# Designing a minibinder against Salmonella toxin YafO

The target is toxin YafO from Salmonella enterica I.

Target sequence: MIRVCFAPEKTSINDVEKTYAIMLARYLSNERAISGYIGCWGGFERQTINANHIHKLHIKTPEETPWGKNIKQSDRKSDSFLIYASHYMFRNYYLFIGILHPDAHKRINQLLPGIISFSENNFQNRNERELRDLLCIS

Starting binder sequence: RRRRRYTDDDRAELRRLRRDEDVIDWIRRMVRRGKVRTVRDMRDIFDDVRDAYARHGAGRIPDEVWDVLAEEHDRIARR

Backbone model:
């Protein structure tokens, strides 16, 4: 069962975060058709091996027209990213990091070291009991 | 004082092991020698152990080996 979690200090989530976390959870569960707001997947390990558990999905924001069903995922490119992490050991756990919009390509490289540290300090260093304590959507 | 590091020789040693007990002993040696002190170190040895079992045809880490990895992760997470 896939769990999309938020960082420990996150005690509530807004409607946008909830919507995208649910779409992310369904995507990660390999459920049926991918949401029209979810696009091309990418990683960051080419920049540094320490980013091998950090991921992006190209997204449409709530204000934008979603991709049509006829556009395959690998062609769904945008300048807005949903950033998340996978846990290196407990592989059913994922961390919702945030939405990078606008100008995601221009901004991501300078943000990446902080994103890695955020994942390490709030997520990767947790054991399974501590992961279960996080606010999660399944 | 000097940071000990996990080397290609250590990886080669792991790849030659065939018994679960020997893999467990190897994990504990990496910890004892100070080569596993951070979550990044733990991730590195976890990925290599997983890959070793994938090569042997088992396809996954056995429960006994996985429990040792989880114990070491928990100990590092508490630091």
């Amino acid at each position: 069962m896939i769990r999309v979690c938020f960082a420990p200090e996150k005690t509530s989530i807004n409607d946008v975060e909830k919507t995208y976390a649910i779409m992310l959870a369904r995507y990660l569960s390999n459920e049926r058709a991918i949401s029209g707001y979810i696009g091309c997947w990418g990683g960051f390990e080419r920049q540094t091996i320490n980013a091998n558990h950090i991921h992006k999905l190209h997204i449409k924001t709530p204000e934008e027209t979603p991709w049509g069903k006829n556009i395959k995922q690998s062609d769904r490119k945008s300048d807005s990213f949903l950033i998340y992490a996978s846990h290196y050991m407990f592989r059913n756990y994922y961390l919702f990091i945030g939405i990078l919009h606008p100008d995601a390509h221009k901004r991501i490289n300078q943000l990446l070291p902080g994103i890695i540290s955020f994942s390490e300090n709030n997520f990767q260093n947790r054991n399974e009991r501590e992961l279960r304590d996080l606010l999660c959507i399944s | 004082r000097r940071r000990r590091r996990y080397t290609d020789d250590d990886r080669a040693e792991l790849r030659r092991l065939r018994r679960d007990e020997d893999v467990i002993d190897w994990i504990r040696r990496m910890v004892r020698r100070g080569k596993v002190r951070t979550v990044r170190d733990m991730r590195d040895i976890f990925d290599d152990v997983r890959d070793a079992y994938a090569r042997h045809g088992a396809g996954r880490i056995p429960d006994e080996v996985w429990d040792v990895l989880a114990e070491e992760h928990d100990r590092i997470a508490r630091r």

Every structure and outcome here is a computer prediction, and none has been tested in the laboratory.

## Where binder helices 3 and 4 meet the target

What happens when the binder takes R40→E in helix 3 and A70→K in helix 4? Predicted affinity falls sharply against the starting design, which remains the incumbent, the best design so far. The variant has no reliable pose. Binder R40 forms a salt bridge with target E120, so a glutamate there plausibly turns attraction into repulsion. The long lysine, replacing an alanine that only grazes target M89, may share the blame.

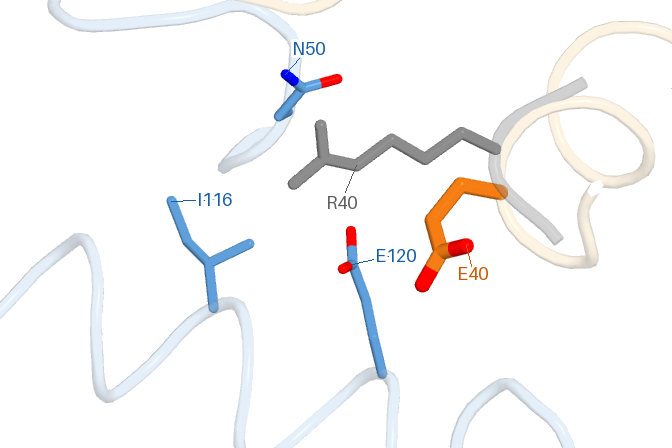
R40→E is laid onto the incumbent's pose near target N50, I116 and E120, with the old side chain gray, the new one orange and target residues blue. In every panel, a dashed line is a polar contact in that particular model; the discussion ignores those that don't recur across predictions.

How does the binder fare with F46→M in helix 3 and W66→V in helix 4? It is predicted to bind more weakly. Methionine keeps the phenylalanine's packing against target Y88 and M89, and binder R43 gains a hydrogen bond to the target N50 backbone. Valine, however, loses the tryptophan's contact with target M89 and F90, making the missing indole ring the likelier cause.

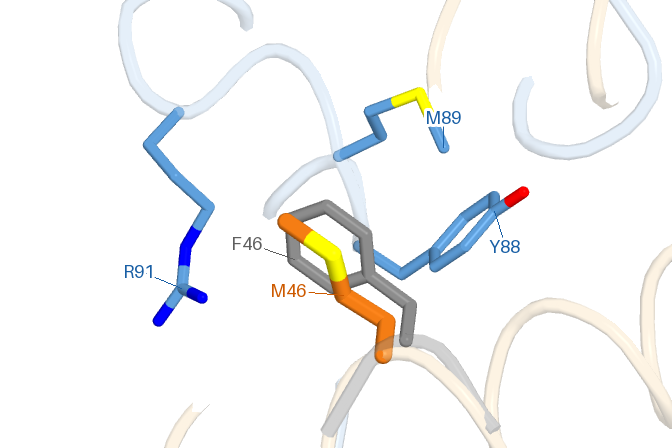
F46→M is shown with target Y88, M89 and R91.

What do F46→L, A70→R and H73→Q do together? The variant is far less likely to bind, by the model, and cannot be placed with confidence. In the incumbent, binder H73 hydrogen-bonds to target Y88 and the R126 backbone while packing against both surrounding loops. Glutamine can form hydrogen bonds but lacks the flat ring, and arginine may crowd position 70. The three effects cannot be separated.

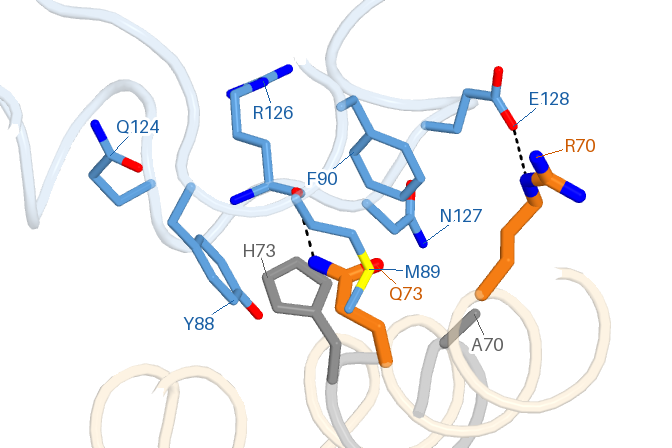
H73→Q and A70→R are shown with target Y88, M89, F90, R126 and N127.

What about V39→L and R40→H in helix 3, combined with H73→T? The predicted effect is strongly negative, with no dependable pose. Binder V39 sits against target Y88, Q124 and N125, where leucine may fit differently. Histidine at 40 is shorter than arginine and mostly uncharged, a poorer partner for target E120, and threonine at 73 probably cannot span the two loops.

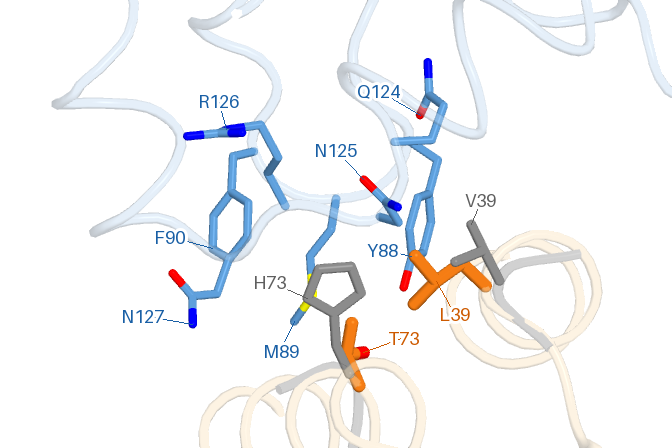
H73→T and V39→L are laid onto the incumbent's pose near target Y88, M89, N125 and R126.

How does V39→L perform alongside D47→S and H73→I? This variant ranks much lower, and its position on the target is uncertain. Serine gives up the charge behind binder D47's salt bridge with target R91, while isoleucine cannot make the side-chain hydrogen bonds of H73. Losing these polar partners could explain the result, though leucine at 39 is also a suspect.

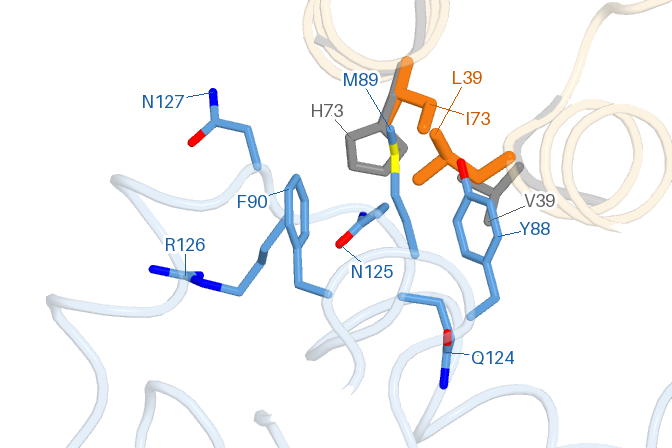
H73→I and V39→L are laid onto the incumbent's pose near target Y88, Q124, N125 and R126.

What follows from the conservative mutations R40→K, R43→K and L69→I? Predicted affinity drops steeply, and no convincing complex forms. In the incumbent, binder R43 hydrogen-bonds to target N50 and packs against H53 and Y88, while binder L69 only brushes target M89. Lysine keeps arginine's charge but lacks its broad hydrogen-bonding tip, so preserving charge seems insufficient in this combination.

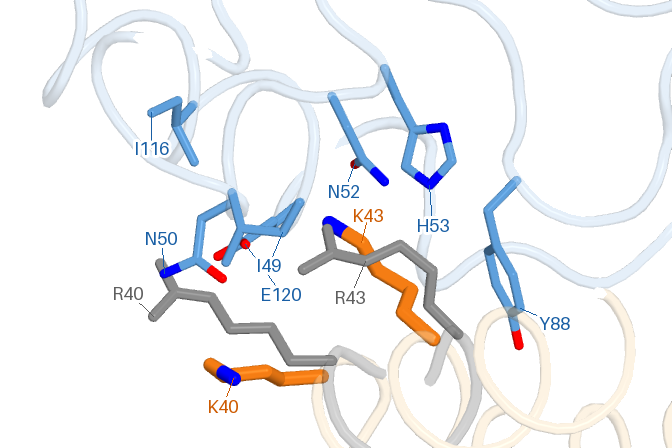
R43→K and R40→K are shown with target N50, H53, Y88 and E120.

How does the model judge V39→L paired with D74→Y in helix 4? It predicts much weaker binding and finds no trustworthy pose. Binder D74 hydrogen-bonds to target N127, and a bulky tyrosine may not fit that spot. V39→L has now appeared in three poor variants, but always with other mutations, so the case against it is circumstantial.

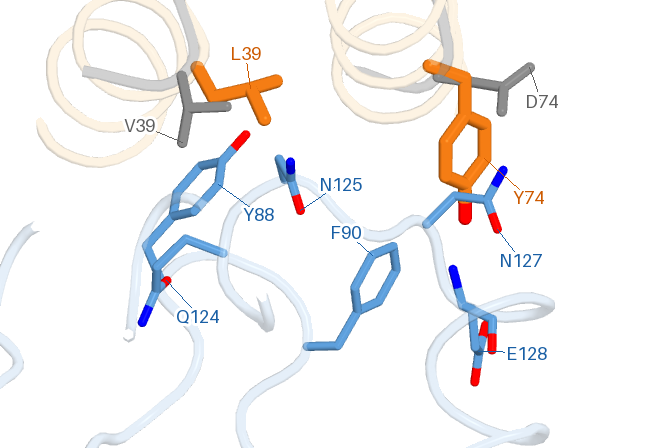
V39→L and D74→Y are laid onto the incumbent's pose near target Y88, N125 and N127.

## The helix 3 face around target Y88

What is the effect of R1→M at the binder's N terminus with R43→F? The predicted effect is positive, and both mutations enter the new incumbent. Position 1 has no lasting contact in either form, which points to position 43. Phenylalanine gives up the hydrogen bond to target N50, keeps packing against H53 and Y88, and adds Q124. A flat ring plausibly suits these aromatic neighbours. Elsewhere, binder A77 picks up target N125, while binder H73 loses target M89.

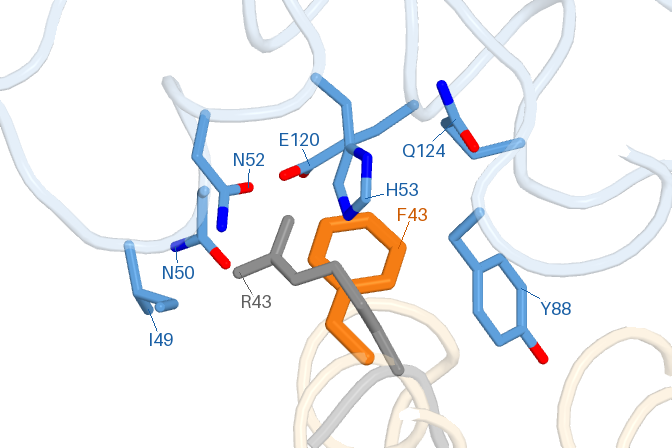
R43→F is shown with target N50, H53, Y88 and Q124.

From this incumbent, what do F43→K and V68→A bring? The variant ranks far lower. Lysine still lies against target H53 and Y88 but no longer touches Q124, and position 68 makes no regular target contact either way. Losing the ring may matter, as may a change in the binder's own packing, but the contacts do not account for so large a fall.

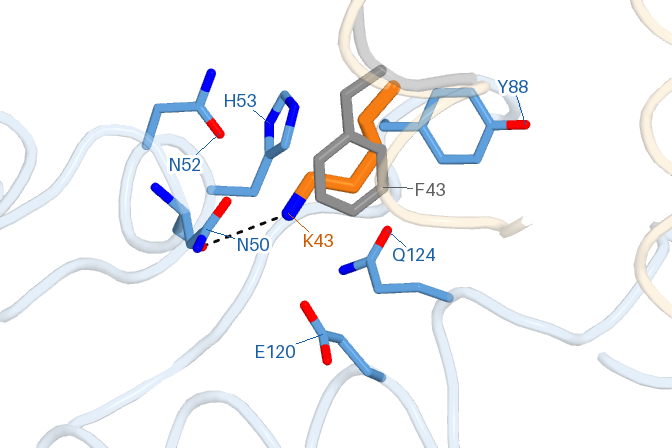
F43→K is shown with target H53, Y88 and Q124.

What if F43→K comes with F46→L and D74→N instead? Predicted affinity rises, and all three mutations carry forward. K43 packs against target Y88 and Q124, and L46 keeps only Y88. N74 stays against target N127 and hydrogen-bonds to E128, including its backbone. A neutral amide plausibly suits that acidic neighbour better than aspartate does.

The interface also shifts. Binder W66 trades target F90 for R91 and a hydrogen bond to the M89 backbone, and binder L69 packs on target M89. Target R91 loses its salt bridge with binder D47 but also its like-charged neighbour, binder R50. No single mutation can take the credit, and the value of K43 appears to depend on its context.

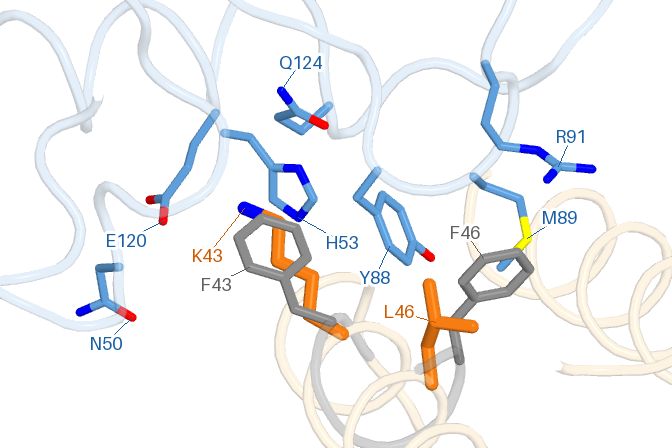
F43→K and F46→L are shown with target Y88, M89, R91 and Q124.

Where do R40→M and L46→I lead? The binder becomes much less likely to bind, by the model, which settles on no clear pose. Methionine cannot keep binder R40's salt bridge to target E120. Isoleucine branches closer to the backbone than leucine, which may spoil the fit against target Y88 or disturb the helix.

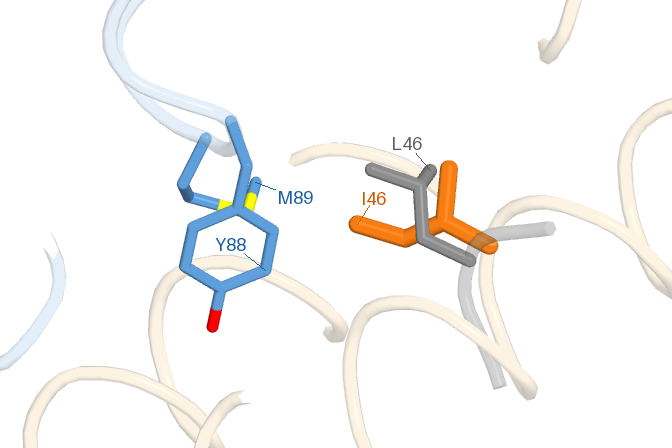
L46→I is shown with target Y88 and M89.

What comes of three hydrophobic substitutions, R40→I, K43→M and N74→L? The predicted effect is large and negative, and the variant cannot be docked reliably. Both positive charges near target E120 disappear, and leucine cannot reproduce the side-chain hydrogen bonding of binder N74 to target E128. The nonpolar replacements probably leave these target groups without partners.

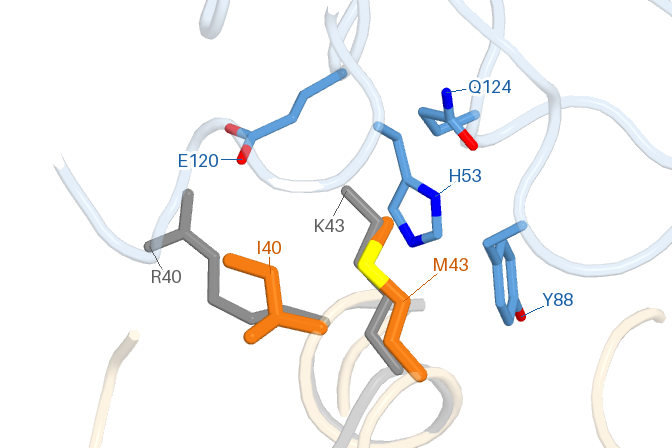
K43→M and R40→I are shown with target H53, Y88, E120 and Q124.

How does K43→V fare with A77→E and R79→L near the binder's C terminus? Binding is predicted to be far weaker. Valine keeps target Y88 and exchanges Q124 for I49. Glutamate loses the alanine's packing on target N127, perhaps because the nearby E128 and E130 repel it. Leucine at 79 removes a like-charge approach to target R129 but also loses contact with E130. The end of helix 4 thus appears to loosen its hold.

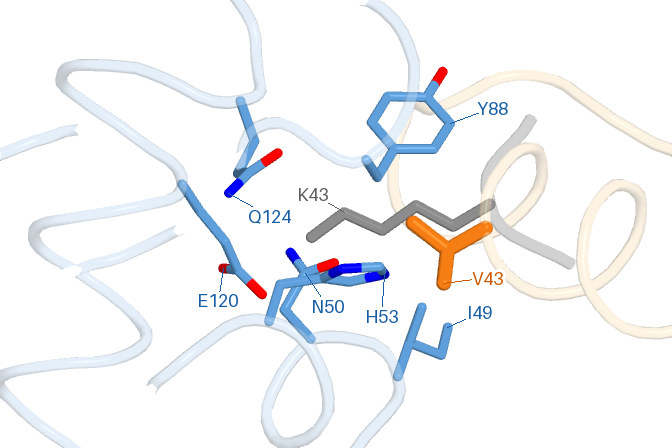
K43→V is shown with target I49, Y88 and Q124.

What changes with R19→S, in a binder loop, and K43→R? Predicted affinity holds about level, so the incumbent stays. Position 19 has no persistent target contact. Arginine at 43 keeps target Y88, loses Q124, hydrogen-bonds to N52 and the N50 backbone, and forms a salt bridge with E120. New polar contacts need not bring a net gain, possibly because the groups must shed water to make them.

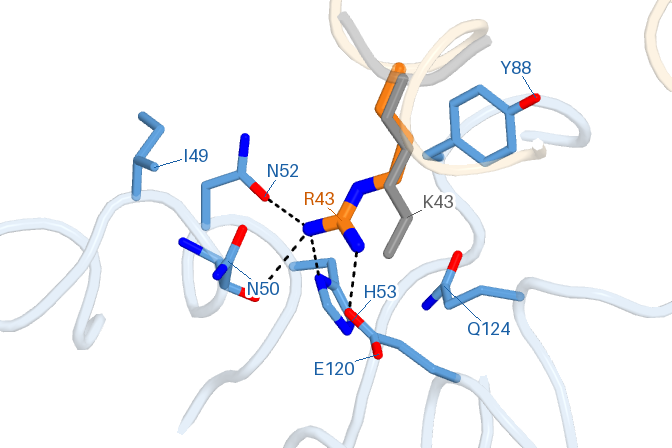
K43→R is shown with target N50, N52, Y88 and E120.

What is the result of V39→H with L46→R? Predicted affinity falls a long way. Histidine keeps target Y88 and N125, adds Q124 and hydrogen-bonds to E120, while binder K43 gains target H53. Arginine at 46 replaces leucine's packing on target Y88 with a hydrogen bond to its backbone. Losing nonpolar cover on that ring, and adding positive charge near target R91, may outweigh the new bonds.

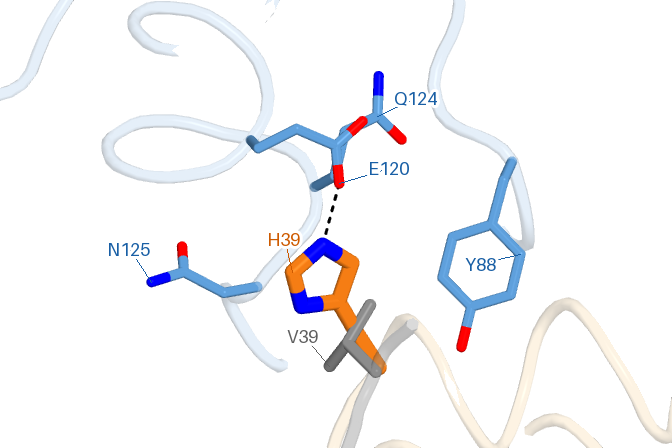
V39→H is shown with target Y88, E120, Q124 and N125.

## The flanks, from target M89 and F90 to I49

What do A70→G, N74→L and R79→F do to helix 4 and its tail? The variant ranks much lower, with no well-defined placement. Binder A70 now packs against target M89 and F90; glycine removes its methyl group and tends to destabilize helices. Leucine again removes the amide facing target E128, and phenylalanine replaces the arginine beside target E130. Any of these could contribute.

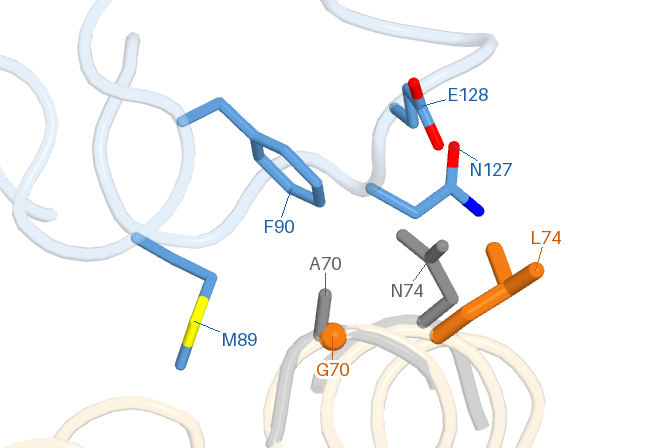
N74→L and A70→G are laid onto the incumbent's pose near target M89, F90, N127 and E128.

How about M42→A in helix 3, with A70→E and R78→H? The design is predicted to bind more weakly. Alanine at 42 only skims target Y88, which methionine packs against. E70 still touches target M89 and F90 but puts a charge against nonpolar side chains. Both are plausible costs, and a new hydrogen bond from binder H78 to target R129 does not seem to repay them.

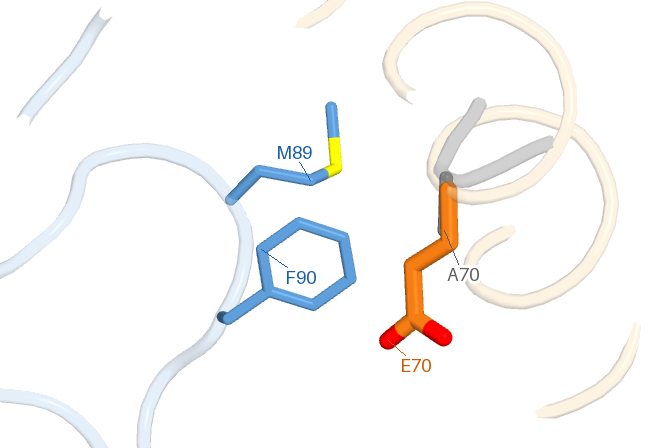
A70→E is shown with target M89 and F90.

What happens with R40→Y and D44→V, one turn apart on helix 3? The variant is more likely to bind, by the model, and becomes the incumbent. Tyrosine gives up the salt bridge with target E120 and packs on I49 and N50. Valine reaches target I49 where aspartate has no stable contact, and binder K43 also gains I49 and a hydrogen bond to target N50. The pair appears to build a hydrophobic patch around I49, so the charge at 40 is dispensable in this setting.

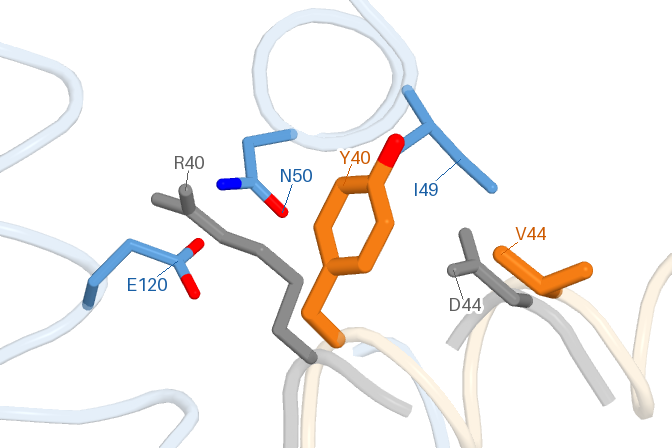
R40→Y and D44→V are shown with target I49, N50 and E120.

What is the effect of two aromatic substitutions, V44→F and A70→W? Predicted affinity drops sharply, and the model offers no credible pose. Binder V44 already touches target I49, and binder A70 already touches target M89 and F90. Much larger rings probably crowd one or both sites.

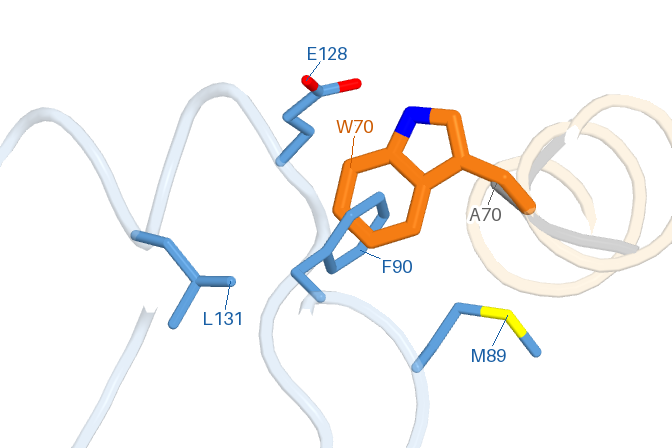
A70→W is laid onto the incumbent's pose near target M89, F90, E128 and L131.

## What YafO asks of a binder

The best design carries R1→M, R40→Y, R43→K, D44→V, F46→L and D74→N. It ranks far above the start, and its interface is predicted with confidence.

Final binder sequence: MRRRRYTDDDRAELRRLRRDEDVIDWIRRMVRRGKVRTVYDMKVILDDVRDAYARHGAGRIPDEVWDVLAEEHNRIARR

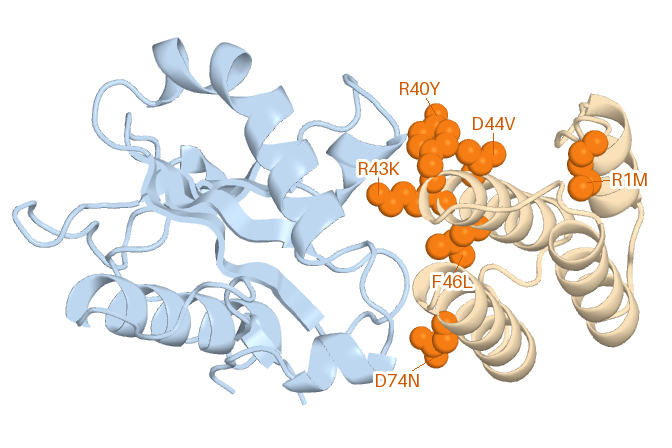
The whole final complex shows the target in pale blue and the binder in pale orange, with side chains that differ from the start as orange spheres.

On binder helix 3, the predictions favor nonpolar V39, M42 and L46 around target Y88, and aromatic Y40 with compact V44 against target I49. Between them they favor a long, positive side chain at 43. In the final design, K43 packs on target I49 and Y88, hydrogen-bonds to N50 and forms a salt bridge with E120. Arginine and phenylalanine also serve there in earlier backgrounds.

On binder helix 4, they favor a large ring at 66, leucine at 69 and a small alanine at 70 over the target loop bearing M89, F90 and R91. Binder H73 links target Y88 to the R126 backbone, the neutral amide of binder N74 pairs with target E128, and binder A77 rests on target N127.

The predictions argue against shrinking M42 or W66, replacing H73, putting charge at 46 or 70, adding bulk at 44 or 70, and making 74 hydrophobic. Because every variant combines mutations, these are patterns rather than isolated effects. Overall, the model favors close nonpolar packing on target I49, Y88 and M89, with polar partners kept for the target's E120 and E128.